# Interface edits in a nanobody against a small CPxCG-related zinc finger protein

The site considered here, on a small CPxCG-related zinc finger protein from Halobacteriales, places acidic side chains beside nonpolar helical surface and exposed loop backbone. A binder has to cover the nonpolar parts without stranding polar groups that would otherwise bond to water.

Target sequence, possibly one domain of the protein: MDCATCGGDTLLVSAPDLGAYLPGEPETVSVCRSCLSVAPAETEPTDDRTAVAALSTGLPDDPDTALALALFVTLCESLALYRSEIEVLVERIERAGVDPLSALDYLQEDPALDLALDVERRRHQLVQLLD

Starting nanobody (VHH): QVQLVESGGGSVQAGGSLRLSCAASGVTLSNYITGWFRQAPGKQREFVAAIGSSLGRAYYADSVKGRFTITRDNAKNTMYLQMDSLKPEDTAVYYCNAKSGYTKGEYENYWGQGTQVTVSS

Numbering is sequential along each chain and follows no antibody scheme. All structures and outcomes below are computed predictions of the interface, and none has been measured.

At the start, the nanobody's CDR2 lies against target helices, while CDR1 and CDR3 meet the target loop from Gly97 to Asp99. Framework residue Phe47 rests on target Arg95. Each round edits the nanobody and is compared with the parent, meaning the best design up to that point.

## Round 1: p.Ile33Tyr

The CDR1 edit p.Ile33Tyr is expected to reduce affinity. In the parent, Ile33 sits against target Gly97, Val98 and Asp99, whereas the tyrosine variant cannot be placed on the target with confidence. A compact aliphatic side chain may follow this loop better than a long, rigid phenol does. Ile33 is retained.

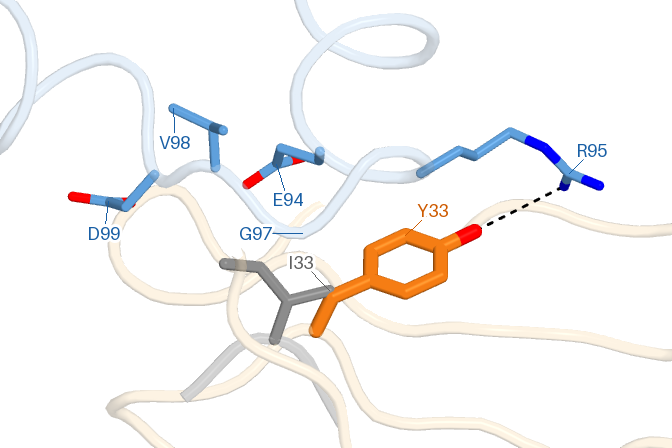
Close-up of p.Ile33Tyr near target Gly97, Val98 and Asp99, with the old side chain in gray, the new one in orange and target residues in blue. Here and below, any dashes link polar atoms that lie close in one sampled model; the description keeps to bonds found in a majority of the models.

## Round 2: p.Ser54Ile

With p.Ser54Ile in CDR2, the modelled interface deteriorates sharply. Ser54 hydrogen-bonds to target Asp99 and touches target Leu101, but the variant has no reliable binding geometry. Isoleucine might suit a neighbouring leucine, yet it offers the carboxylate no side-chain donor, which may explain the loss. The parent is unchanged.

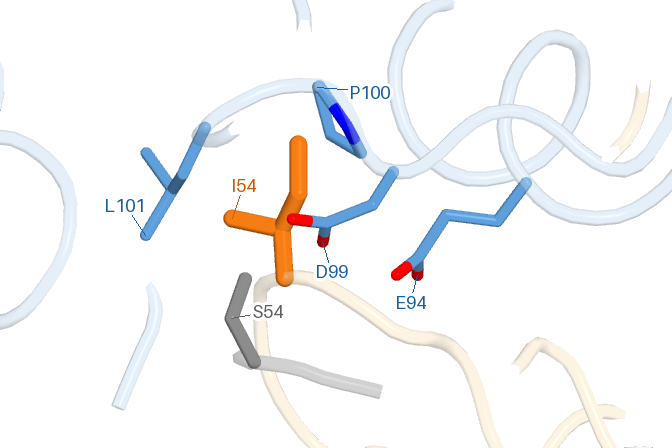
The p.Ser54Ile variant laid onto the parent's pose, near target Asp99 and Leu101.

## Round 3: p.Arg57Lys and p.Gly101Asn

Together, p.Arg57Lys in CDR2 and p.Gly101Asn in CDR3 leave predicted affinity essentially unchanged. Arg57 donates a hydrogen bond to the backbone of target Leu130, while the shorter lysine finds no lasting partner. Asn101 keeps the glycine's backbone bond to target Gly97 and adds packing against Gly97 and Val98.

Elsewhere, nanobody Lys104 gains a bond to the target Leu59 backbone and contact with Asp61. Nanobody Ile33 loses target Val98 and Asp99, and nanobody Tyr59 loses target Arg95. These shifts may offset one another, and neither edit is carried forward.

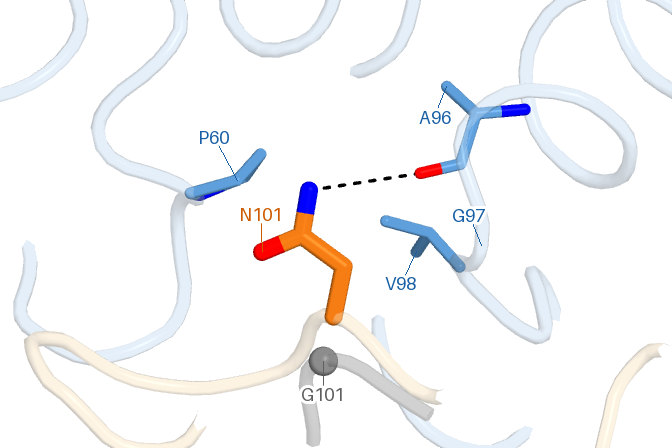
Close-up of p.Gly101Asn with target Pro60, Ala96, Gly97 and Val98.

## Round 4: p.Ser53Gly

The p.Ser53Gly variant is predicted to bind more weakly. Serine and glycine at this CDR2 position both only graze target Glu94 and Asp99, so the contacts do not explain the result. Glycine may make the loop more flexible and costlier to order on binding. The parent stands.

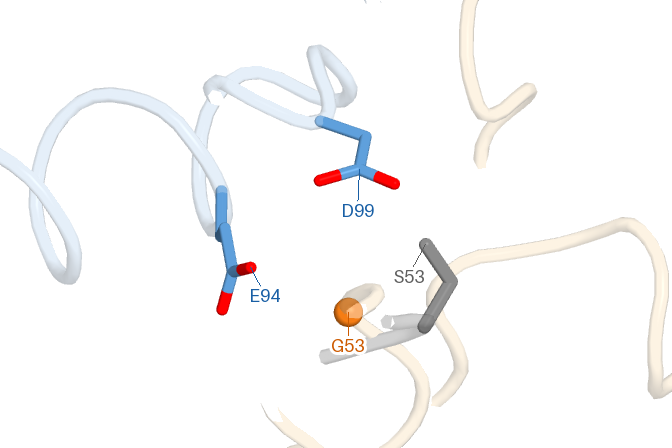
Close-up of p.Ser53Gly with target Glu94 and Asp99.

## Round 5: p.Ser54Tyr

A large predicted loss follows p.Ser54Tyr. The serine's bond to target Asp99 and contact with Leu101 give way to a complex whose arrangement is uncertain. Tyrosine has a hydroxyl too, but carries it much farther from the backbone, so the position of the donor probably matters as well as its presence. Ser54 stays.

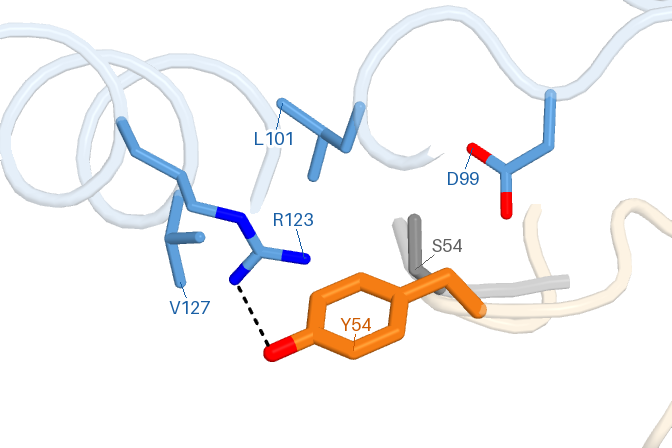
Close-up of p.Ser54Tyr with target Asp99, Leu101, Arg123 and Val127.

## Round 6: p.Ser53Phe and p.Tyr59His

The modelled interface improves with the CDR2 pair p.Ser53Phe and p.Tyr59His. Phe53 lies against target Asp99, which the serine scarcely reached. His59 preserves the tyrosine's hydrogen bond to target Glu94 and its packing on Glu91 and Arg95, though it no longer packs on Glu94 itself. The smaller imidazole can thus still serve as a polar ring against this charged helix.

In CDR3, Gly101 gains a backbone-to-backbone bond with target Asp99, while Lys99 loosens from target Gly97 and Tyr102 leaves target Pro60. The gain cannot be assigned to either edit alone, and both enter the new parent.

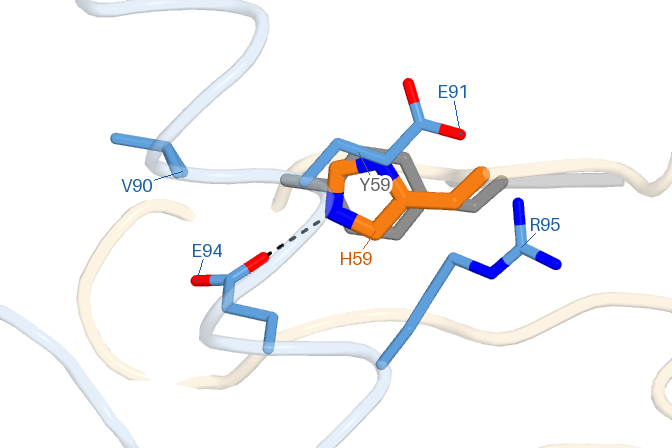
Close-up of p.Tyr59His with target Val90, Glu91, Glu94 and Arg95.

## Round 7: p.Lys99Gly and p.Tyr107Ala

Combining p.Lys99Gly and p.Tyr107Ala in CDR3 is expected to reduce affinity. In the parent, nanobody Lys99 only brushes target Gly97, and Tyr107 hydrogen-bonds to that residue's backbone. Neither replacement keeps a stable contact. The missing bond may contribute, but removing two large side chains could also leave CDR3 less well supported. Both edits are discarded.

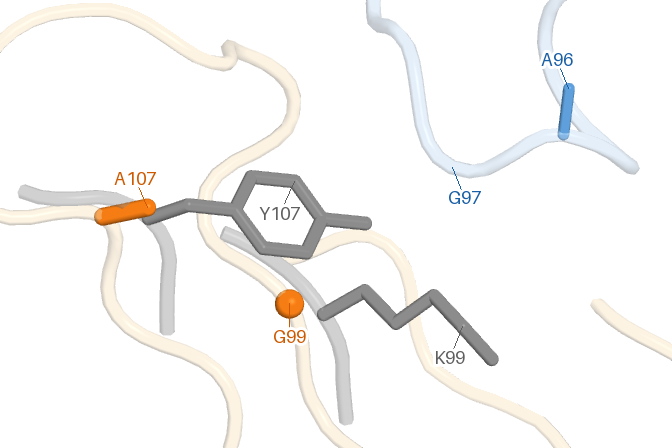
Close-up of p.Tyr107Ala and p.Lys99Gly with target Ala96 and Gly97.

## Round 8: p.Tyr102Thr

The CDR3 edit p.Tyr102Thr yields a predicted gain. In the current parent, nanobody Tyr102 packs against target Tyr106, and the threonine replaces this with a hydrogen bond to the same residue. The new bond may help, as may the easier fit of a small side chain where CDR3 meets the target. Thr102 is carried forward.

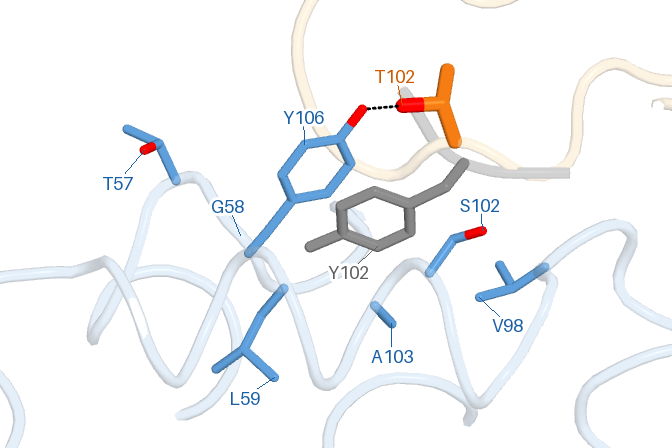
Close-up of p.Tyr102Thr with target Gly58, Leu59, Val98 and Tyr106 among the surrounding residues.

## Round 9: p.Gly52Val and p.Lys99Arg

The variant carrying p.Gly52Val in CDR2 and p.Lys99Arg in CDR3 is predicted to bind far more weakly. The original residues make only marginal contact, Gly52 with target Glu94 and Lys99 with target Gly97, and the variant yields no dependable pose. A branched side chain may not fit where glycine approaches the helix, although the arginine could also be responsible. The parent is kept.

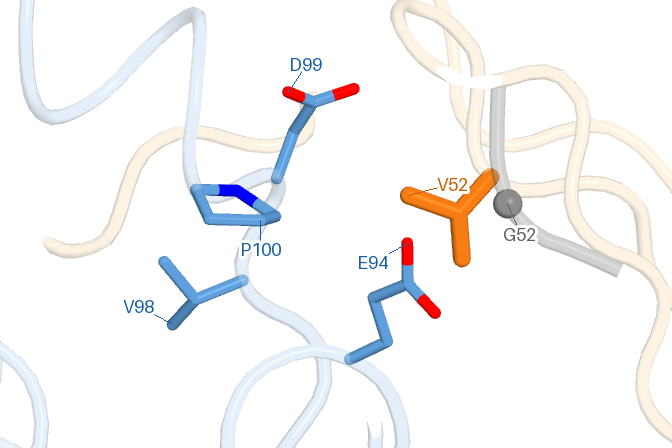
Close-up of p.Gly52Val with target Glu94, Val98, Asp99 and Pro100.

## Round 10: p.Phe53Lys and p.Tyr107Ile

Predicted affinity holds about level with p.Phe53Lys in CDR2 and p.Tyr107Ile in CDR3. Lys53 packs on target Asp99 as the phenylalanine does, with no salt bridge evident. Ile107 gives up the tyrosine's bond to the target Gly97 backbone, and nanobody Thr102 loses its bond to target Tyr106.

A positive charge near Asp99 might compensate, or those bonds may simply contribute little. In this combination, neither aromatic ring is indispensable. The parent remains as it was.

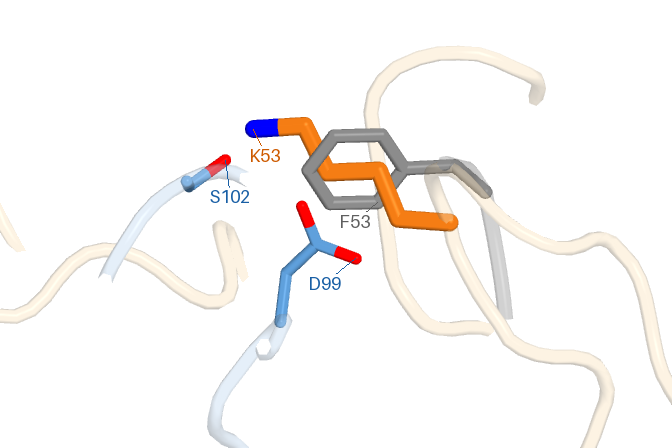
Close-up of p.Phe53Lys with target Asp99 and Ser102.

## Round 11: p.Gly52Glu

On its own, p.Gly52Glu causes a large predicted loss. Gly52 barely meets target Glu94, and with glutamate there the complex has no well-defined arrangement. The edit adds both bulk and negative charge near target Glu94 and Asp99. Because the variant containing neutral Val52 also fares badly, limited space is a plausible shared cause, with repulsion perhaps adding to it here. Gly52 is retained.

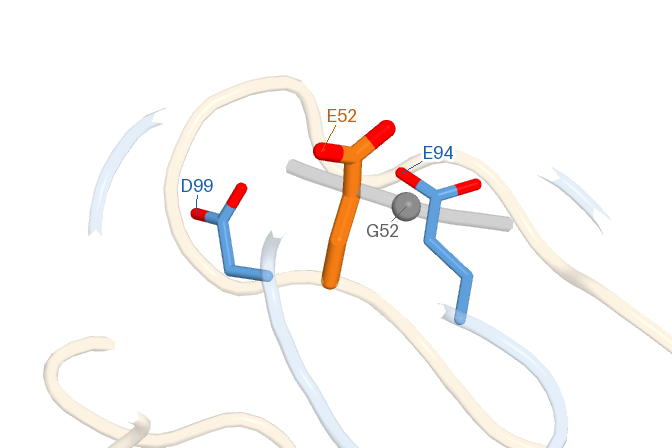
Close-up of p.Gly52Glu with target Glu94 and Asp99.

## Round 12: p.Leu55Phe

The CDR2 edit p.Leu55Phe is expected to enhance affinity. Leu55 occupies a nonpolar patch formed by target Val90, Leu101, Leu126, Val127 and Leu130. Phenylalanine keeps all of these contacts and also reaches target Pro100, suggesting that its broader ring fills the patch more completely.

The gain comes despite the loss of the nanobody's Ser54 backbone bond to target Asp99 and its Thr102 bond to target Tyr106. The Ser54 side chain still bonds to Asp99. This variant becomes the parent.

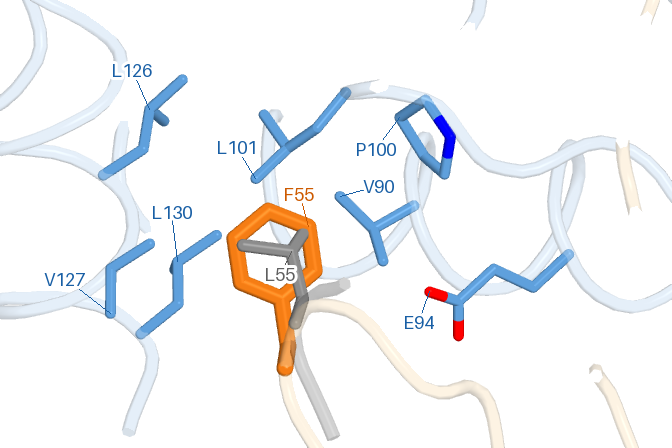
Close-up of p.Leu55Phe with target Val90, Pro100, Leu101, Leu126, Val127 and Leu130.

## Round 13: p.Gly101Asn

Made alone in the current parent, p.Gly101Asn causes the modelled interface to deteriorate. Gly101 pairs its backbone with that of target Asp99. Asn101 also bonds to the Asp99 backbone, packs on Val98 and Asp99, and bonds through its own backbone to target Tyr106. Nanobody Ile33, Lys99 and Thr102 gain contacts with target Glu94, Gly97 and Tyr106, respectively.

However, nanobody Thr103 loses its bond to the target Gly58 backbone and its packing on Leu59, and Phe55 withdraws from target Pro100. The asparagine appears to win local contacts by shifting the fit elsewhere. Its neutral showing in round 3 involves a different parent and a second edit, so the cost may depend on context. Gly101 stays.

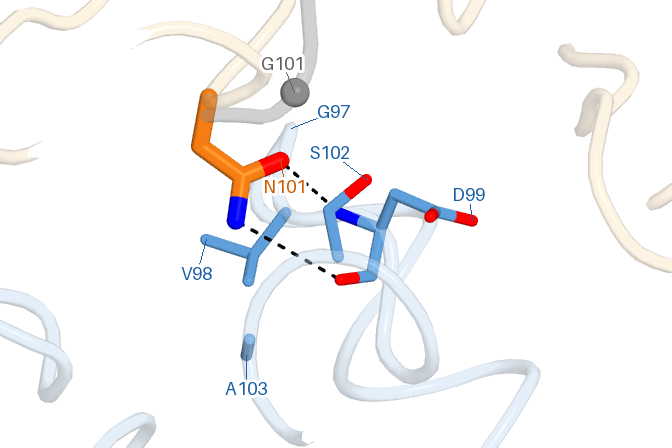
Close-up of p.Gly101Asn with target Gly97, Val98, Asp99, Ser102 and Ala103.

## Round 14: p.Ser54Met

With p.Ser54Met, the nanobody is predicted to bind much more weakly. No trustworthy pose replaces the one in which Ser54 meets target Asp99 and Leu101. Methionine is flexible and unbranched, so the branching of isoleucine and rigidity of tyrosine are unlikely to be the whole explanation at this position. All three are larger than serine and lack its short-reach hydroxyl. The edit is dropped.

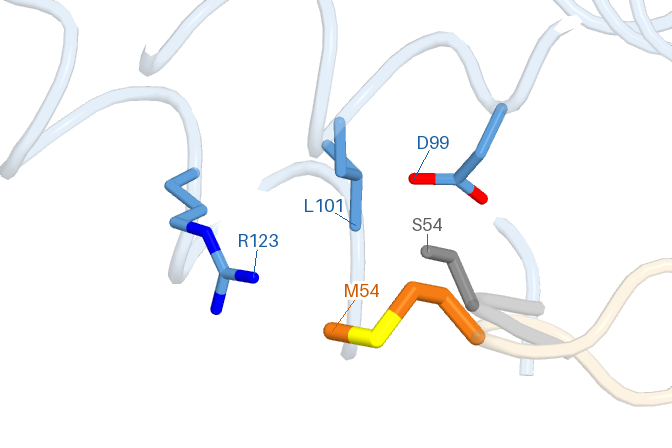
Close-up of p.Ser54Met with target Asp99, Leu101 and Arg123.

## Round 15: p.Ser54Gly

The edit p.Ser54Gly is expected to reduce affinity greatly. It removes the side chain that bonds to target Asp99 and touches Leu101, and the variant's placement is uncertain. Since glycine adds no bulk, crowding cannot account for every result here. The simplest inference is that Asp99 needs a donor at serine's reach. The parent keeps Ser54.

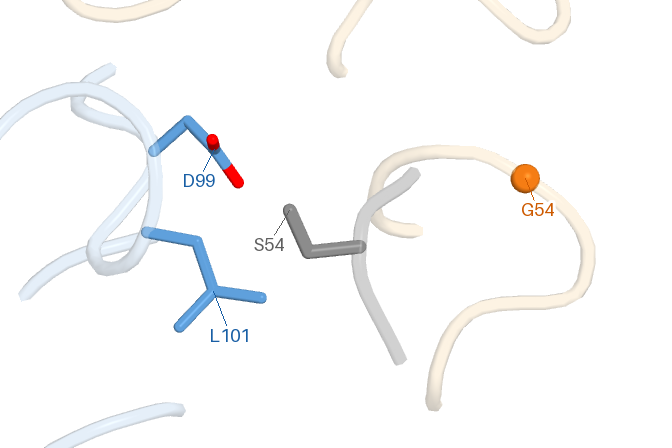
The p.Ser54Gly variant superimposed on the parent's pose, with target Asp99 and Leu101.

## Round 16: p.Phe53Trp

The modelled interface deteriorates markedly with p.Phe53Trp. Tryptophan packs on target Asp99 just as phenylalanine does. Nanobody Ser54 regains its backbone bond to Asp99, while Arg57 loses packing against target Glu87. These modest changes do not account for so large an effect, although the bulkier indole may strain the seating of CDR2. Phe53 is retained.

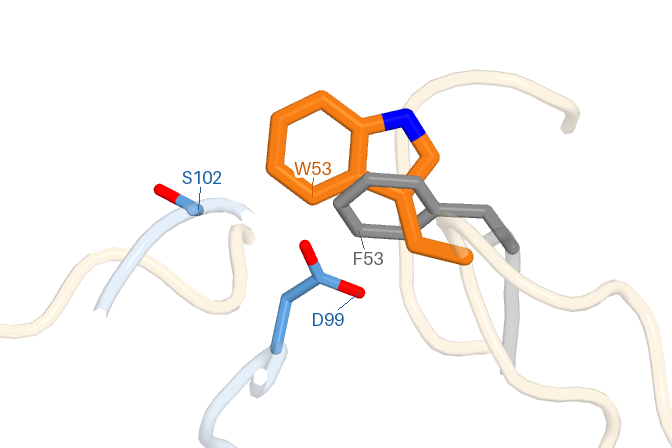
Close-up of p.Phe53Trp with target Asp99 and Ser102.

## Round 17: p.Arg57Asp

The charge reversal p.Arg57Asp brings a large predicted loss. In this parent, Arg57 packs against target Glu87, forms a salt bridge with it and bonds to the Leu130 backbone. The aspartate variant cannot be positioned reliably. Its short, negative side chain cannot donate that bond and would probably be repelled by Glu87. The tolerance of lysine in round 3, albeit alongside another edit, is consistent with a preference for positive charge. Arg57 stays.

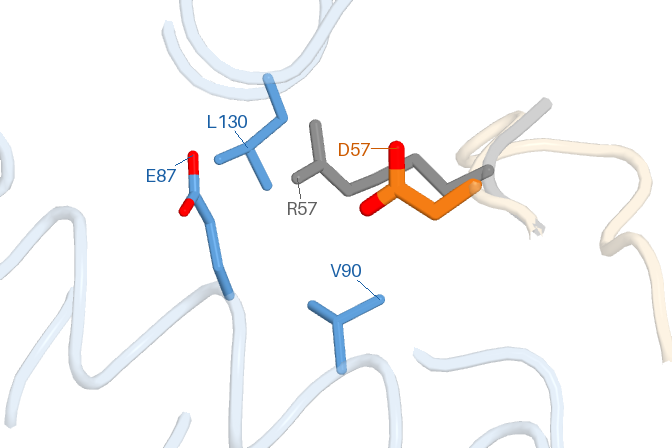
The p.Arg57Asp variant laid onto the parent's pose, with target Glu87, Val90 and Leu130.

## The resulting design

The best design is the round 12 variant, carrying p.Ser53Phe, p.Leu55Phe, p.Tyr59His and p.Tyr102Thr. It is predicted to bind far more tightly than the starting nanobody, and its interface is modelled with confidence.

Final sequence: QVQLVESGGGSVQAGGSLRLSCAASGVTLSNYITGWFRQAPGKQREFVAAIGFSFGRAHYADSVKGRFTITRDNAKNTMYLQMDSLKPEDTAVYYCNAKSGTTKGEYENYWGQGTQVTVSS

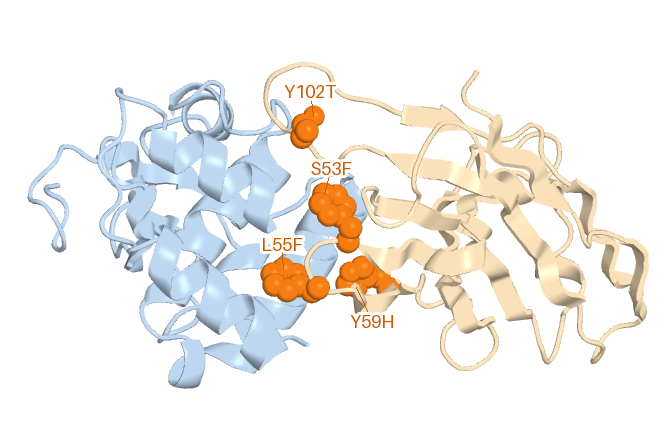
The whole final complex, with the target in pale blue, the nanobody in pale orange and side chains that differ from the start as orange spheres.

## What the predictions favor at this site

CDR2 carries much of the modelled interface. The predictions favor a broad hydrophobic side chain at nanobody position 55, where phenylalanine covers the target patch around Leu101, Val127 and Leu130. Around it they favor precisely placed polar groups: Ser54 for target Asp99, Arg57 for target Glu87 and the Leu130 backbone, and a hydrogen-bonding ring such as His59 for target Glu94. Position 53 accommodates phenylalanine against target Asp99, and also lysine in the combination tested.

Along the target's Gly97 to Asp99 loop, compact nanobody residues are favored, namely Ile33 and the backbone-pairing Gly101. Threonine is preferred to tyrosine at position 102, although its own hydrogen bond does not persist. The remaining CDR3 contacts come from Thr103 on target Gly58 to Pro60 and Val98, Lys104 on target Tyr106, and Tyr107 on the target Gly97 backbone.

The changes to avoid in the nanobody are replacing Ser54, adding a side chain at 52, placing an acid at 57, using glycine or tryptophan at 53 or tyrosine at 33, and truncating 99 and 107 together. Overall, the predictions favor filling the nonpolar patch while preserving the small residues and polar partners around it.